Student: The target is a bacterial molybdenum cofactor biosynthesis protein, with this sequence: MKIIKLEWRRLTQGGKTCDRCSDTGWEVRRAASELRKLGWEVLLEEIPLDEESLDQSNIILINGVPIEEILPGAQKSESCCASCGEMLGAPVMCRTVQYNGTTHEAIPASMIMEAAALCKEEFSE
The starting binder is an antibody Fv, heavy chain then light chain: VH: EVQLVESGGGLVQPGGSLRLSCAASGFTLKVYRMHWVRQAPGKGLEWVASILPLVDRTSYADSVKGRFTISADTSKNTAYLQMNSLRAEDTAVYYCARYDYDDKGYWGQGTLVTVSS VL: DIQMTQSPSSLSASVGDRVTITCRASQSIFYSLAWYQQKPGKAPKLLIYSAKKLQSGVPSRFSGSRSGTDFTLTISSLQPEDFATYYCQQALTRPLTFGQGTKVEIK

Folding the sequences together gives this model.
Amino acid sequence: MKIIKLEWRRLTQGGKTCDRCSDTGWEVRRAASELRKLGWEVLLEEIPLDEESLDQSNIILINGVPIEEILPGAQKSESCCASCGEMLGAPVMCRTVQYNGTTHEAIPASMIMEAAALCKEEFSE
Amino acid sequence: EVQLVESGGGLVQPGGSLRLSCAASGFTLKVYRMHWVRQAPGKGLEWVASILPLVDRTSYADSVKGRFTISADTSKNTAYLQMNSLRAEDTAVYYCARYDYDDKGYWGQGTLVTVSS
Amino acid sequence: DIQMTQSPSSLSASVGDRVTITCRASQSIFYSLAWYQQKPGKAPKLLIYSAKKLQSGVPSRFSGSRSGTDFTLTISSLQPEDFATYYCQQALTRPLTFGQGTKVEIK
Repeated sequence: MKIIKLEWRRLTQGGKTCDRCSDTGWEVRRAASELRKLGWEVLLEEIPLDEESLDQSNIILINGVPIEEILPGAQKSESCCASCGEMLGAPVMCRTVQYNGTTHEAIPASMIMEAAALCKEEFSE
Repeated sequence: EVQLVESGGGLVQPGGSLRLSCAASGFTLKVYRMHWVRQAPGKGLEWVASILPLVDRTSYADSVKGRFTISADTSKNTAYLQMNSLRAEDTAVYYCARYDYDDKGYWGQGTLVTVSS
Repeated sequence: DIQMTQSPSSLSASVGDRVTITCRASQSIFYSLAWYQQKPGKAPKLLIYSAKKLQSGVPSRFSGSRSGTDFTLTISSLQPEDFATYYCQQALTRPLTFGQGTKVEIK
């Protein structure tokens, strides 16, 4: 049985998050559910961030490592984020992940599951 | 407290080999990207190699590819740099560094490698 | 590879002066930039990470900012202990690359 810690960090303000983070939230929960169906033990943590940590918003970590560090050829990127801009009252660039020639504003469950599969297996206890 | 302690530097002739060690304490090395960065005397900083032990993924600067091998022993919480076919231009202080995902770097104090005939 | 172009290569300033050092990345690096201080015979010391975040124990006279691919390190009031060489460094992709350094001389 594989055991993983799945962590999702997103900007919140007044108990709300922006549209692209909300979409990622659905994908994260779907990925956790699918991994559990495959017999994995998944510890899922959803961590709210404040405005000062905008650059870390929409980060997904597996065992403490961001998925773009795990997926071969993936990297951080950015795009103009209207929903966070309205939430914060100023134009902002939000974090995206570029992978296989595609810029992902919302992180699909398939990428999360691919990254989880690439991690070295640990002994179960 | 995070600590990185490099060792294994010394004087070696061109074509020779050395193995550098980076003993880590205060954190679990397996889940961090570990790097070797070097600085030739009077020069700037040059990235050499990195490893992410969690997925056993390595990468190398073009200047050392094929000659140097980065590795990690997670049971000893130690990273290594095996340096083969050493050249005079490899003379430098070699730093071990841990990089967090927010680009925060933790560096050791370095170990000197001198390649001279 | 991402080139980091740092300027100036050296500068002279008096104690109390505002000092500005710039780095330009050859392409977008998001906030994946750090600033280091290095004194002779010492390892580089982290000042700023994620372009703007002050490392613990670093005086508040140091600050970092980003405008697109242009990054700035500012020392609001130069002190005698700030005599050093400063490097920017991108950490977005391998190879990790450094600016060529800026030597800050007091006086």
Where on the target does it sit, and how should I read the residue numbers?

Tutor: Numbers run sequentially along each chain as shown, not in an antibody scheme. The site is a mixed surface. Its acids include Asp55, Glu69, Glu78 and Glu122, and its bases include Arg9, Lys76 and Lys120. Between them lie greasy residues such as Ile59, Leu61, Val65 and Ile70. The heavy chain covers the greasy middle and the target's C-terminal end, while the light chain sits mostly over Asp55 and the strand from Gln75 to Glu78. Everything here, structures and binding outcomes alike, is computed, and nothing has been measured. Each step is compared with the reference, the best design so far.

Student: First step: heavy-chain leucine 54 to valine, with light-chain serine 50 to alanine. Heavy-chain Leu54 packs against the target's Val65 and Cys119 and pairs backbone to backbone with Lys120. Light-chain Ser50 only grazes Asp55. Assume both were introduced. Is binding to the target predicted to drop?

Tutor: No, it's predicted to stay level, so the reference is unchanged. Heavy-chain Val54 keeps only a slight contact with Lys120, and light-chain Ala50 still grazes Asp55. Light-chain Thr93 gains a hydrogen bond to Gln75, which may help offset the lost packing.

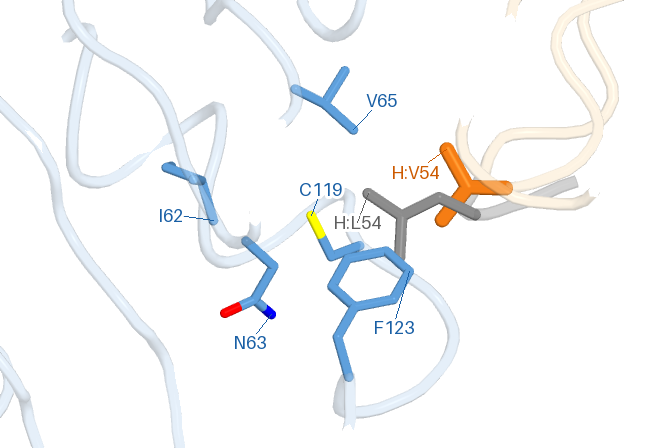
Heavy-chain leucine 54 to valine near Ile62, Asn63, Val65, Cys119 and Phe123, with the old side chain gray, the new one orange and the target's residues blue. Each close-up shows one of several predicted models, with close polar atoms joined by dashes; the text follows the consensus of the predictions, so the two can differ.

Student: Next, heavy-chain leucine 52 to isoleucine. Leu52 packs on the target's Val65 and Glu69. Say we engineered that into the binder. Gain, loss, or no real change?

Tutor: No real change is predicted, and the reference stays. Ile52 still packs on Glu69 but lets go of Val65. Nearby, heavy-chain Val55 picks up Ile70, and light-chain Phe30 reaches Lys76 and Cys94. The two side chains are alike in size and greasiness, which probably explains the tie.

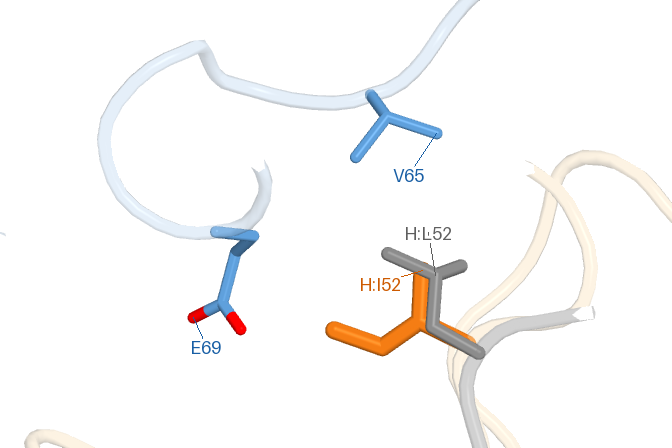
Heavy-chain leucine 52 to isoleucine beside the target's Val65 and Glu69.

Student: Now heavy-chain arginine 33 to tyrosine. Arg33 lies against the target's Glu69 and forms a salt bridge with it. Could this change weaken the interaction with the target?

Tutor: Yes, it likely weakens it, and by a large margin in the prediction. The reference keeps Arg33. With Tyr33 the model no longer settles on a trustworthy placement, so there are no new contacts to interpret. A bulky aromatic ring probably suits this spot poorly, and it cannot replace arginine's positive charge.

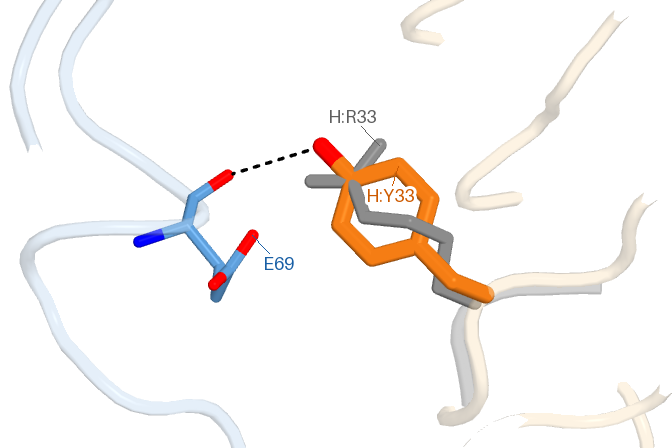
Heavy-chain arginine 33 to tyrosine beside the target's Glu69.

Student: Same position, different residue: heavy-chain arginine 33 to methionine, along with light-chain serine 50 to threonine. Arg33 has its salt bridge with Glu69, and light-chain Ser50 only brushes Asp55. Assume both were introduced. Does predicted binding drop?

Tutor: No, it's predicted to hold level, and the reference stays. Met33 makes only slight contact with Glu69, while light-chain Thr50 now packs on Asp55 and heavy-chain Val31 on Phe123. Those additions may make up for the lost salt bridge, but the pair can't tell us whether methionine alone would be tolerated.

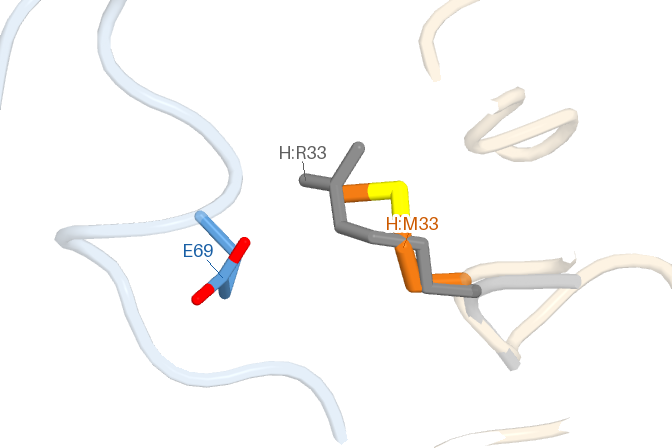
Heavy-chain arginine 33 to methionine beside the target's Glu69.

Student: The next step pairs heavy-chain lysine 30 to leucine with light-chain phenylalanine 30 to alanine. Heavy-chain Lys30 forms a salt bridge with Glu122. Light-chain Phe30 packs on Asp55, Glu78 and Arg95. Gain, loss, or no real change?

Tutor: No real change is predicted, so neither is carried forward. Heavy-chain Leu30 gives up the salt bridge and packs on the target's Phe123 instead, a sensible greasy match. Light-chain Ala30, much smaller, keeps only Glu78. One plausible reading is that the new greasy contact balances what is lost.

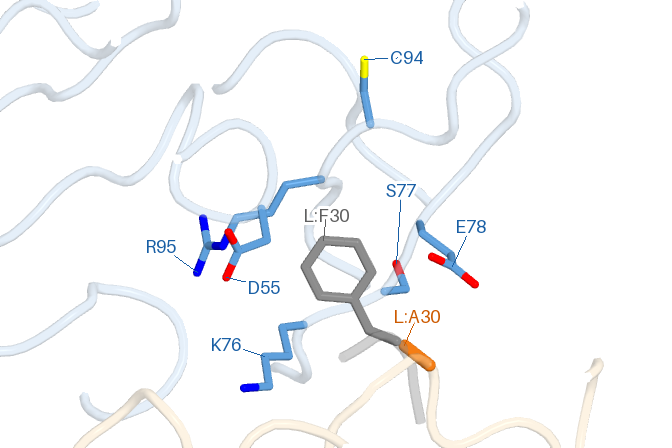
Light-chain phenylalanine 30 to alanine near Asp55, Lys76, Ser77, Glu78, Cys94 and Arg95.

Student: Light-chain arginine 94 to glycine comes next. Arg94 forms a salt bridge with the target's Glu69, the same acid that heavy-chain Arg33 holds. Could removing it weaken the interaction?

Tutor: Unlikely; it should stay similar, and the reference is kept. Gly94 has no side chain and makes no lasting contact with the target. The salt bridge between heavy-chain Lys30 and Glu122 disappears as well. Since heavy-chain Arg33 still pairs with Glu69, light-chain Arg94 may be partly redundant.

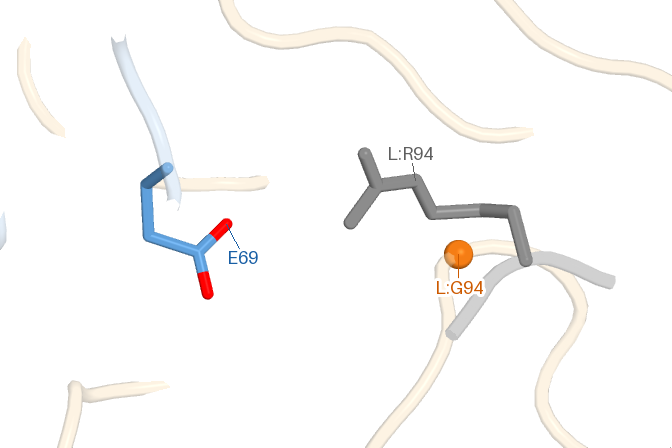
Light-chain arginine 94 to glycine near the target's Glu69.

Student: Now heavy-chain arginine 57 to isoleucine, with light-chain threonine 93 to valine. The Arg57 side chain hydrogen-bonds to the backbone of Glu69 and Ile70, while light-chain Thr93 barely reaches Gln75. Assume both were introduced. Is binding predicted to drop?

Tutor: Yes, it's predicted to drop a long way, and the reference stays. The model finds no placement it can trust, so new contacts can't be read. Isoleucine cannot make arginine's side-chain hydrogen bonds, which is a likely contributor, but the two changes came together and the blame can't be divided from this step.

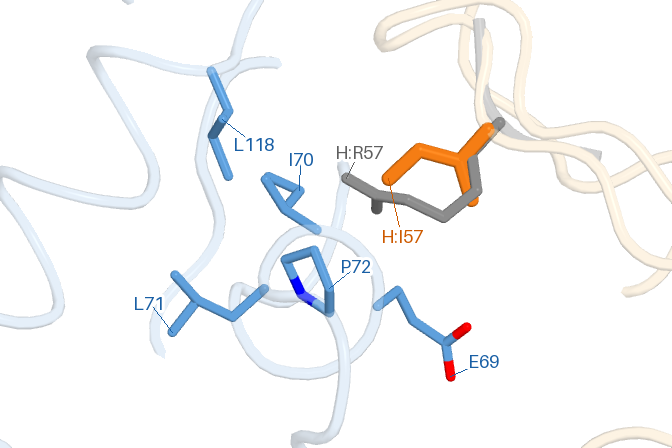
Heavy-chain arginine 57 to isoleucine near Glu69, Ile70, Leu71, Pro72 and Leu118.

Student: Next is heavy-chain arginine 33 to glutamine, paired with light-chain leucine 92 to phenylalanine. Arg33 is the salt-bridge partner of Glu69, and light-chain Leu92 packs on Lys76. Gain, loss, or no real change?

Tutor: A loss is predicted, plain but short of the collapse seen with Tyr33. The reference stays. Gln33 still hydrogen-bonds to Glu69, but without a charge. Light-chain Phe92 packs on Lys76 and Ser77, and light-chain Phe30 touches Cys94. Swapping a salt bridge for a neutral hydrogen bond may cost something, though Phe92 could share the blame.

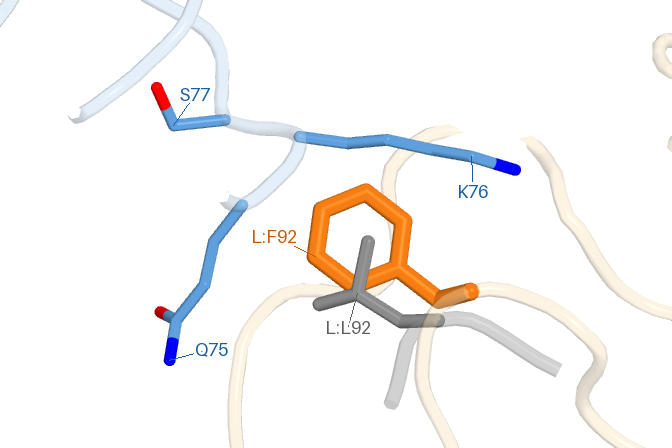
Light-chain leucine 92 to phenylalanine near the target's Gln75, Lys76 and Ser77.

Student: Heavy-chain aspartate 102 to leucine, on its own. Asp102 only skims the target's Gln56. Could this change weaken the interaction?

Tutor: Unlikely; it should strengthen it, and clearly so. Leu102 joins the reference. It packs on Gln56, and light-chain Lys53 gains a hydrogen bond to the backbone of Glu52. Leucine probably fills space against Gln56 that the short, charged aspartate leaves unused.

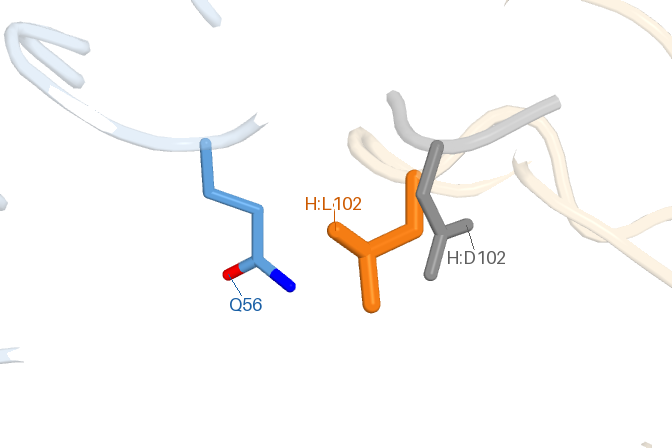
Heavy-chain aspartate 102 to leucine beside the target's Gln56.

Student: With Leu102 in place, take heavy-chain proline 53 to tyrosine. Pro53 makes only marginal contact with the target's Lys120. Assume it were introduced. Is binding predicted to drop?

Tutor: No, it's predicted to rise, again plainly, so Tyr53 joins Leu102 in the reference. Tyr53 packs on Lys120, and neighbouring heavy-chain Asp56 now forms a salt bridge with the same lysine. A large aromatic side chain can lie along lysine's long chain, which likely helps.

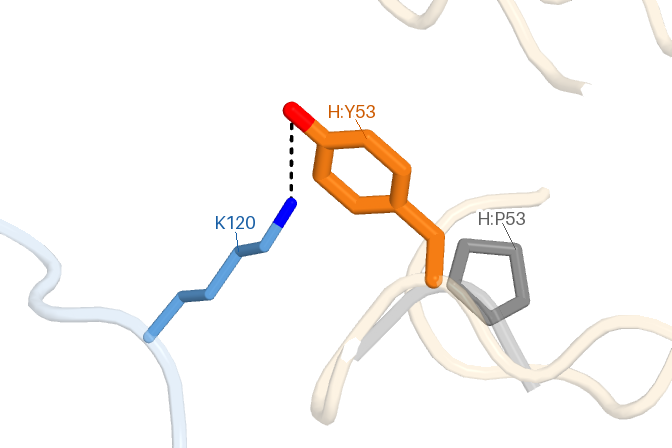
Heavy-chain proline 53 to tyrosine beside the target's Lys120.

Student: Next, heavy-chain tyrosine 101 to methionine. Tyr101 packs on Arg9, Ile59, Leu61 and Pro66, the greasy middle of the site. Gain, loss, or no real change?

Tutor: A loss is predicted, so Tyr101 stays in the reference. Met101 packs on the same four residues, and heavy-chain Val55 even adds Leu118, so the contact list alone doesn't explain the drop. Perhaps a flexible, non-aromatic chain fills this pocket less well than a tyrosine ring.

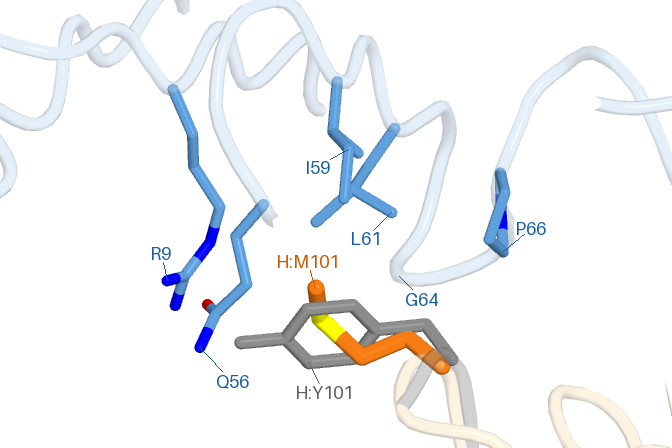
Heavy-chain tyrosine 101 to methionine among Arg9, Gln56, Ile59, Leu61, Gly64 and Pro66.

Student: Light-chain threonine 93 to alanine, alone this time. Thr93 barely meets the target's Gln75. Could the change weaken the interaction?

Tutor: Unlikely; it should stay similar, and the reference is unchanged. Ala93 makes the same faint contact with Gln75. A side chain that does so little is probably easy to trim. That hints that Thr93 mattered little in the earlier pair with heavy-chain Ile57, though valine was never tried alone.

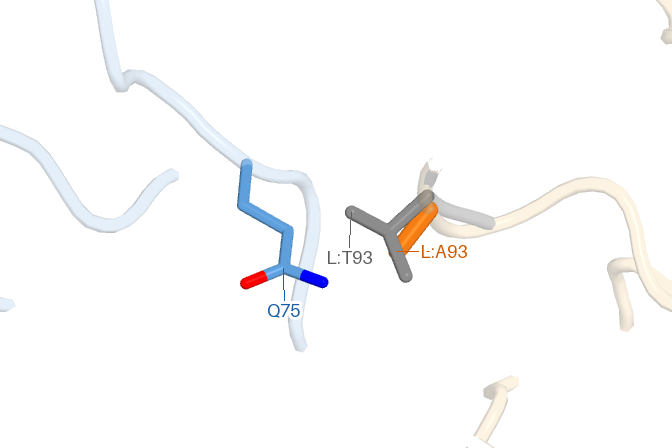
Light-chain threonine 93 to alanine near the target's Gln75.

Student: Now two light-chain changes: phenylalanine 30 to valine and leucine 92 to glutamine. Phe30 packs on Asp55, Glu78 and Arg95, and Leu92 on Gln75 and Lys76. Assume both were introduced. Does predicted binding drop?

Tutor: No, it's predicted to rise, and both enter the reference. Val30 now packs on Lys76, Ser77 and Glu78. Gln92 packs on Lys76 and hydrogen-bonds to both its side chain and its backbone. Heavy-chain Leu54 also gains Asn63, while light-chain Ser28 and Ser50 lose hydrogen bonds to Glu78 and Asp55. A polar group probably suits Lys76 better than leucine does, but the two changes can't be credited separately.

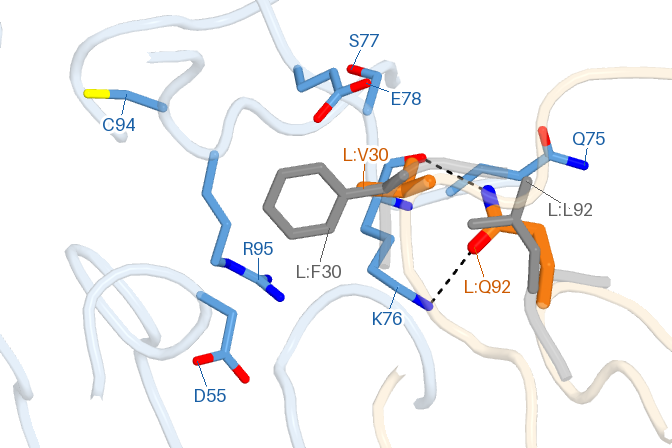
Light-chain phenylalanine 30 to valine and leucine 92 to glutamine near Asp55, Gln75, Lys76, Ser77, Glu78, Cys94 and Arg95.

Student: Back to heavy-chain position 101, this time tyrosine to aspartate. Tyr101 now hydrogen-bonds to Arg9 and Gln56 as well as packing on Arg9, Ile59, Leu61 and Pro66. Gain, loss, or no real change?

Tutor: A large loss is predicted, so Tyr101 stays. Asp101 forms a salt bridge with Arg9, but the greasy packing is gone. Heavy-chain Leu102 shifts from Gln56 to Glu69, and heavy-chain Asp103 loses its salt bridge with Lys76, as light-chain Lys53 does its hydrogen bond to Glu52. One new charge pair probably can't repay a small, charged residue's poor fit among greasy neighbours.

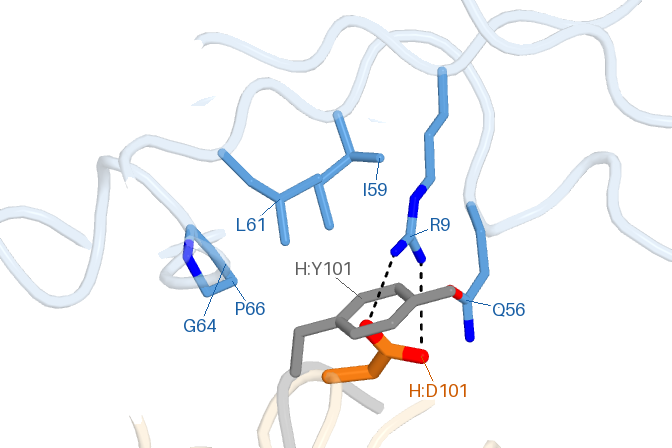
Heavy-chain tyrosine 101 to aspartate among Arg9, Gln56, Ile59, Leu61, Gly64 and Pro66.

Student: And heavy-chain tyrosine 53 to glutamate? Tyr53 packs on Lys120. Could the change weaken the interaction?

Tutor: Unlikely; it should stay similar, and the reference keeps Tyr53. Glu53 packs on Lys120, forms a salt bridge with it, and adds a hydrogen bond from its own backbone. Opposite charge seems to serve about as well here as an aromatic ring.

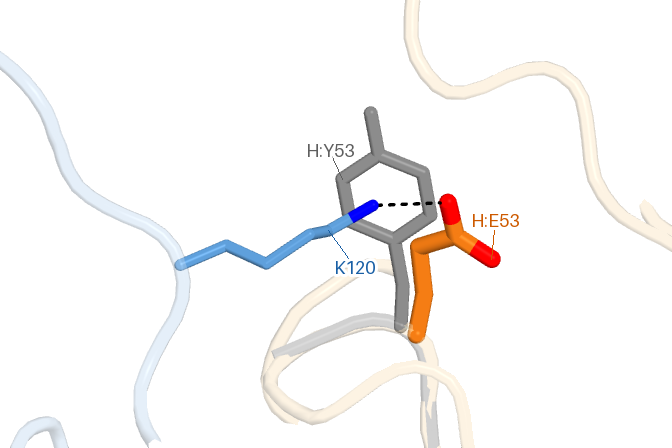
Heavy-chain tyrosine 53 to glutamate beside the target's Lys120.

Student: So which design ends up best?

Tutor: That was the last step. The best design carries heavy-chain Leu102 and Tyr53 with light-chain Val30 and Gln92, and its predicted binding is far better than the start's: VH: EVQLVESGGGLVQPGGSLRLSCAASGFTLKVYRMHWVRQAPGKGLEWVASILYLVDRTSYADSVKGRFTISADTSKNTAYLQMNSLRAEDTAVYYCARYDYLDKGYWGQGTLVTVSS VL: DIQMTQSPSSLSASVGDRVTITCRASQSIVYSLAWYQQKPGKAPKLLIYSAKKLQSGVPSRFSGSRSGTDFTLTISSLQPEDFATYYCQQAQTRPLTFGQGTKVEIK

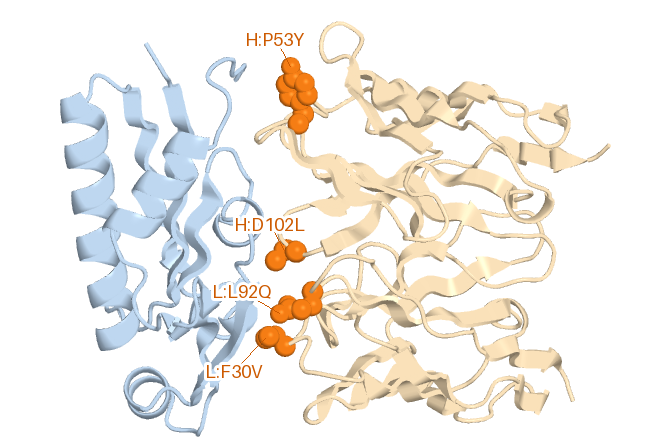
The whole final complex, with the target pale blue, the binder pale orange, and the side chains that differ from the start as orange spheres.

Student: What does this target want from a binder, then?

Tutor: The predictions favor a large aromatic at heavy-chain 101, set among Arg9, Ile59, Leu61 and Pro66. Methionine does worse there and aspartate far worse. At heavy-chain 102, a greasy leucine against Gln56 beats aspartate. At heavy-chain 53, reach toward Lys120 pays, and tyrosine and glutamate both serve better than proline.

Near Glu69, arginine at heavy-chain 33 is the safe choice and tyrosine the one to avoid. Methionine held level and glutamine fell behind, but each came with a second change. Keeping arginine at heavy-chain 57, for its hydrogen bonds to the backbone of Glu69 and Ile70, also looks wise, though its replacement was tested only in a pair.

Around Lys76, valine at light-chain 30 with glutamine at light-chain 92 is favored as a pair. Some positions look forgiving: heavy-chain 52 accepts isoleucine, light-chain 93 accepts alanine, and light-chain 94 accepts glycine. Above all, avoid putting a charge into the greasy middle, or giving up arginine's contacts around Glu69 without something to replace them.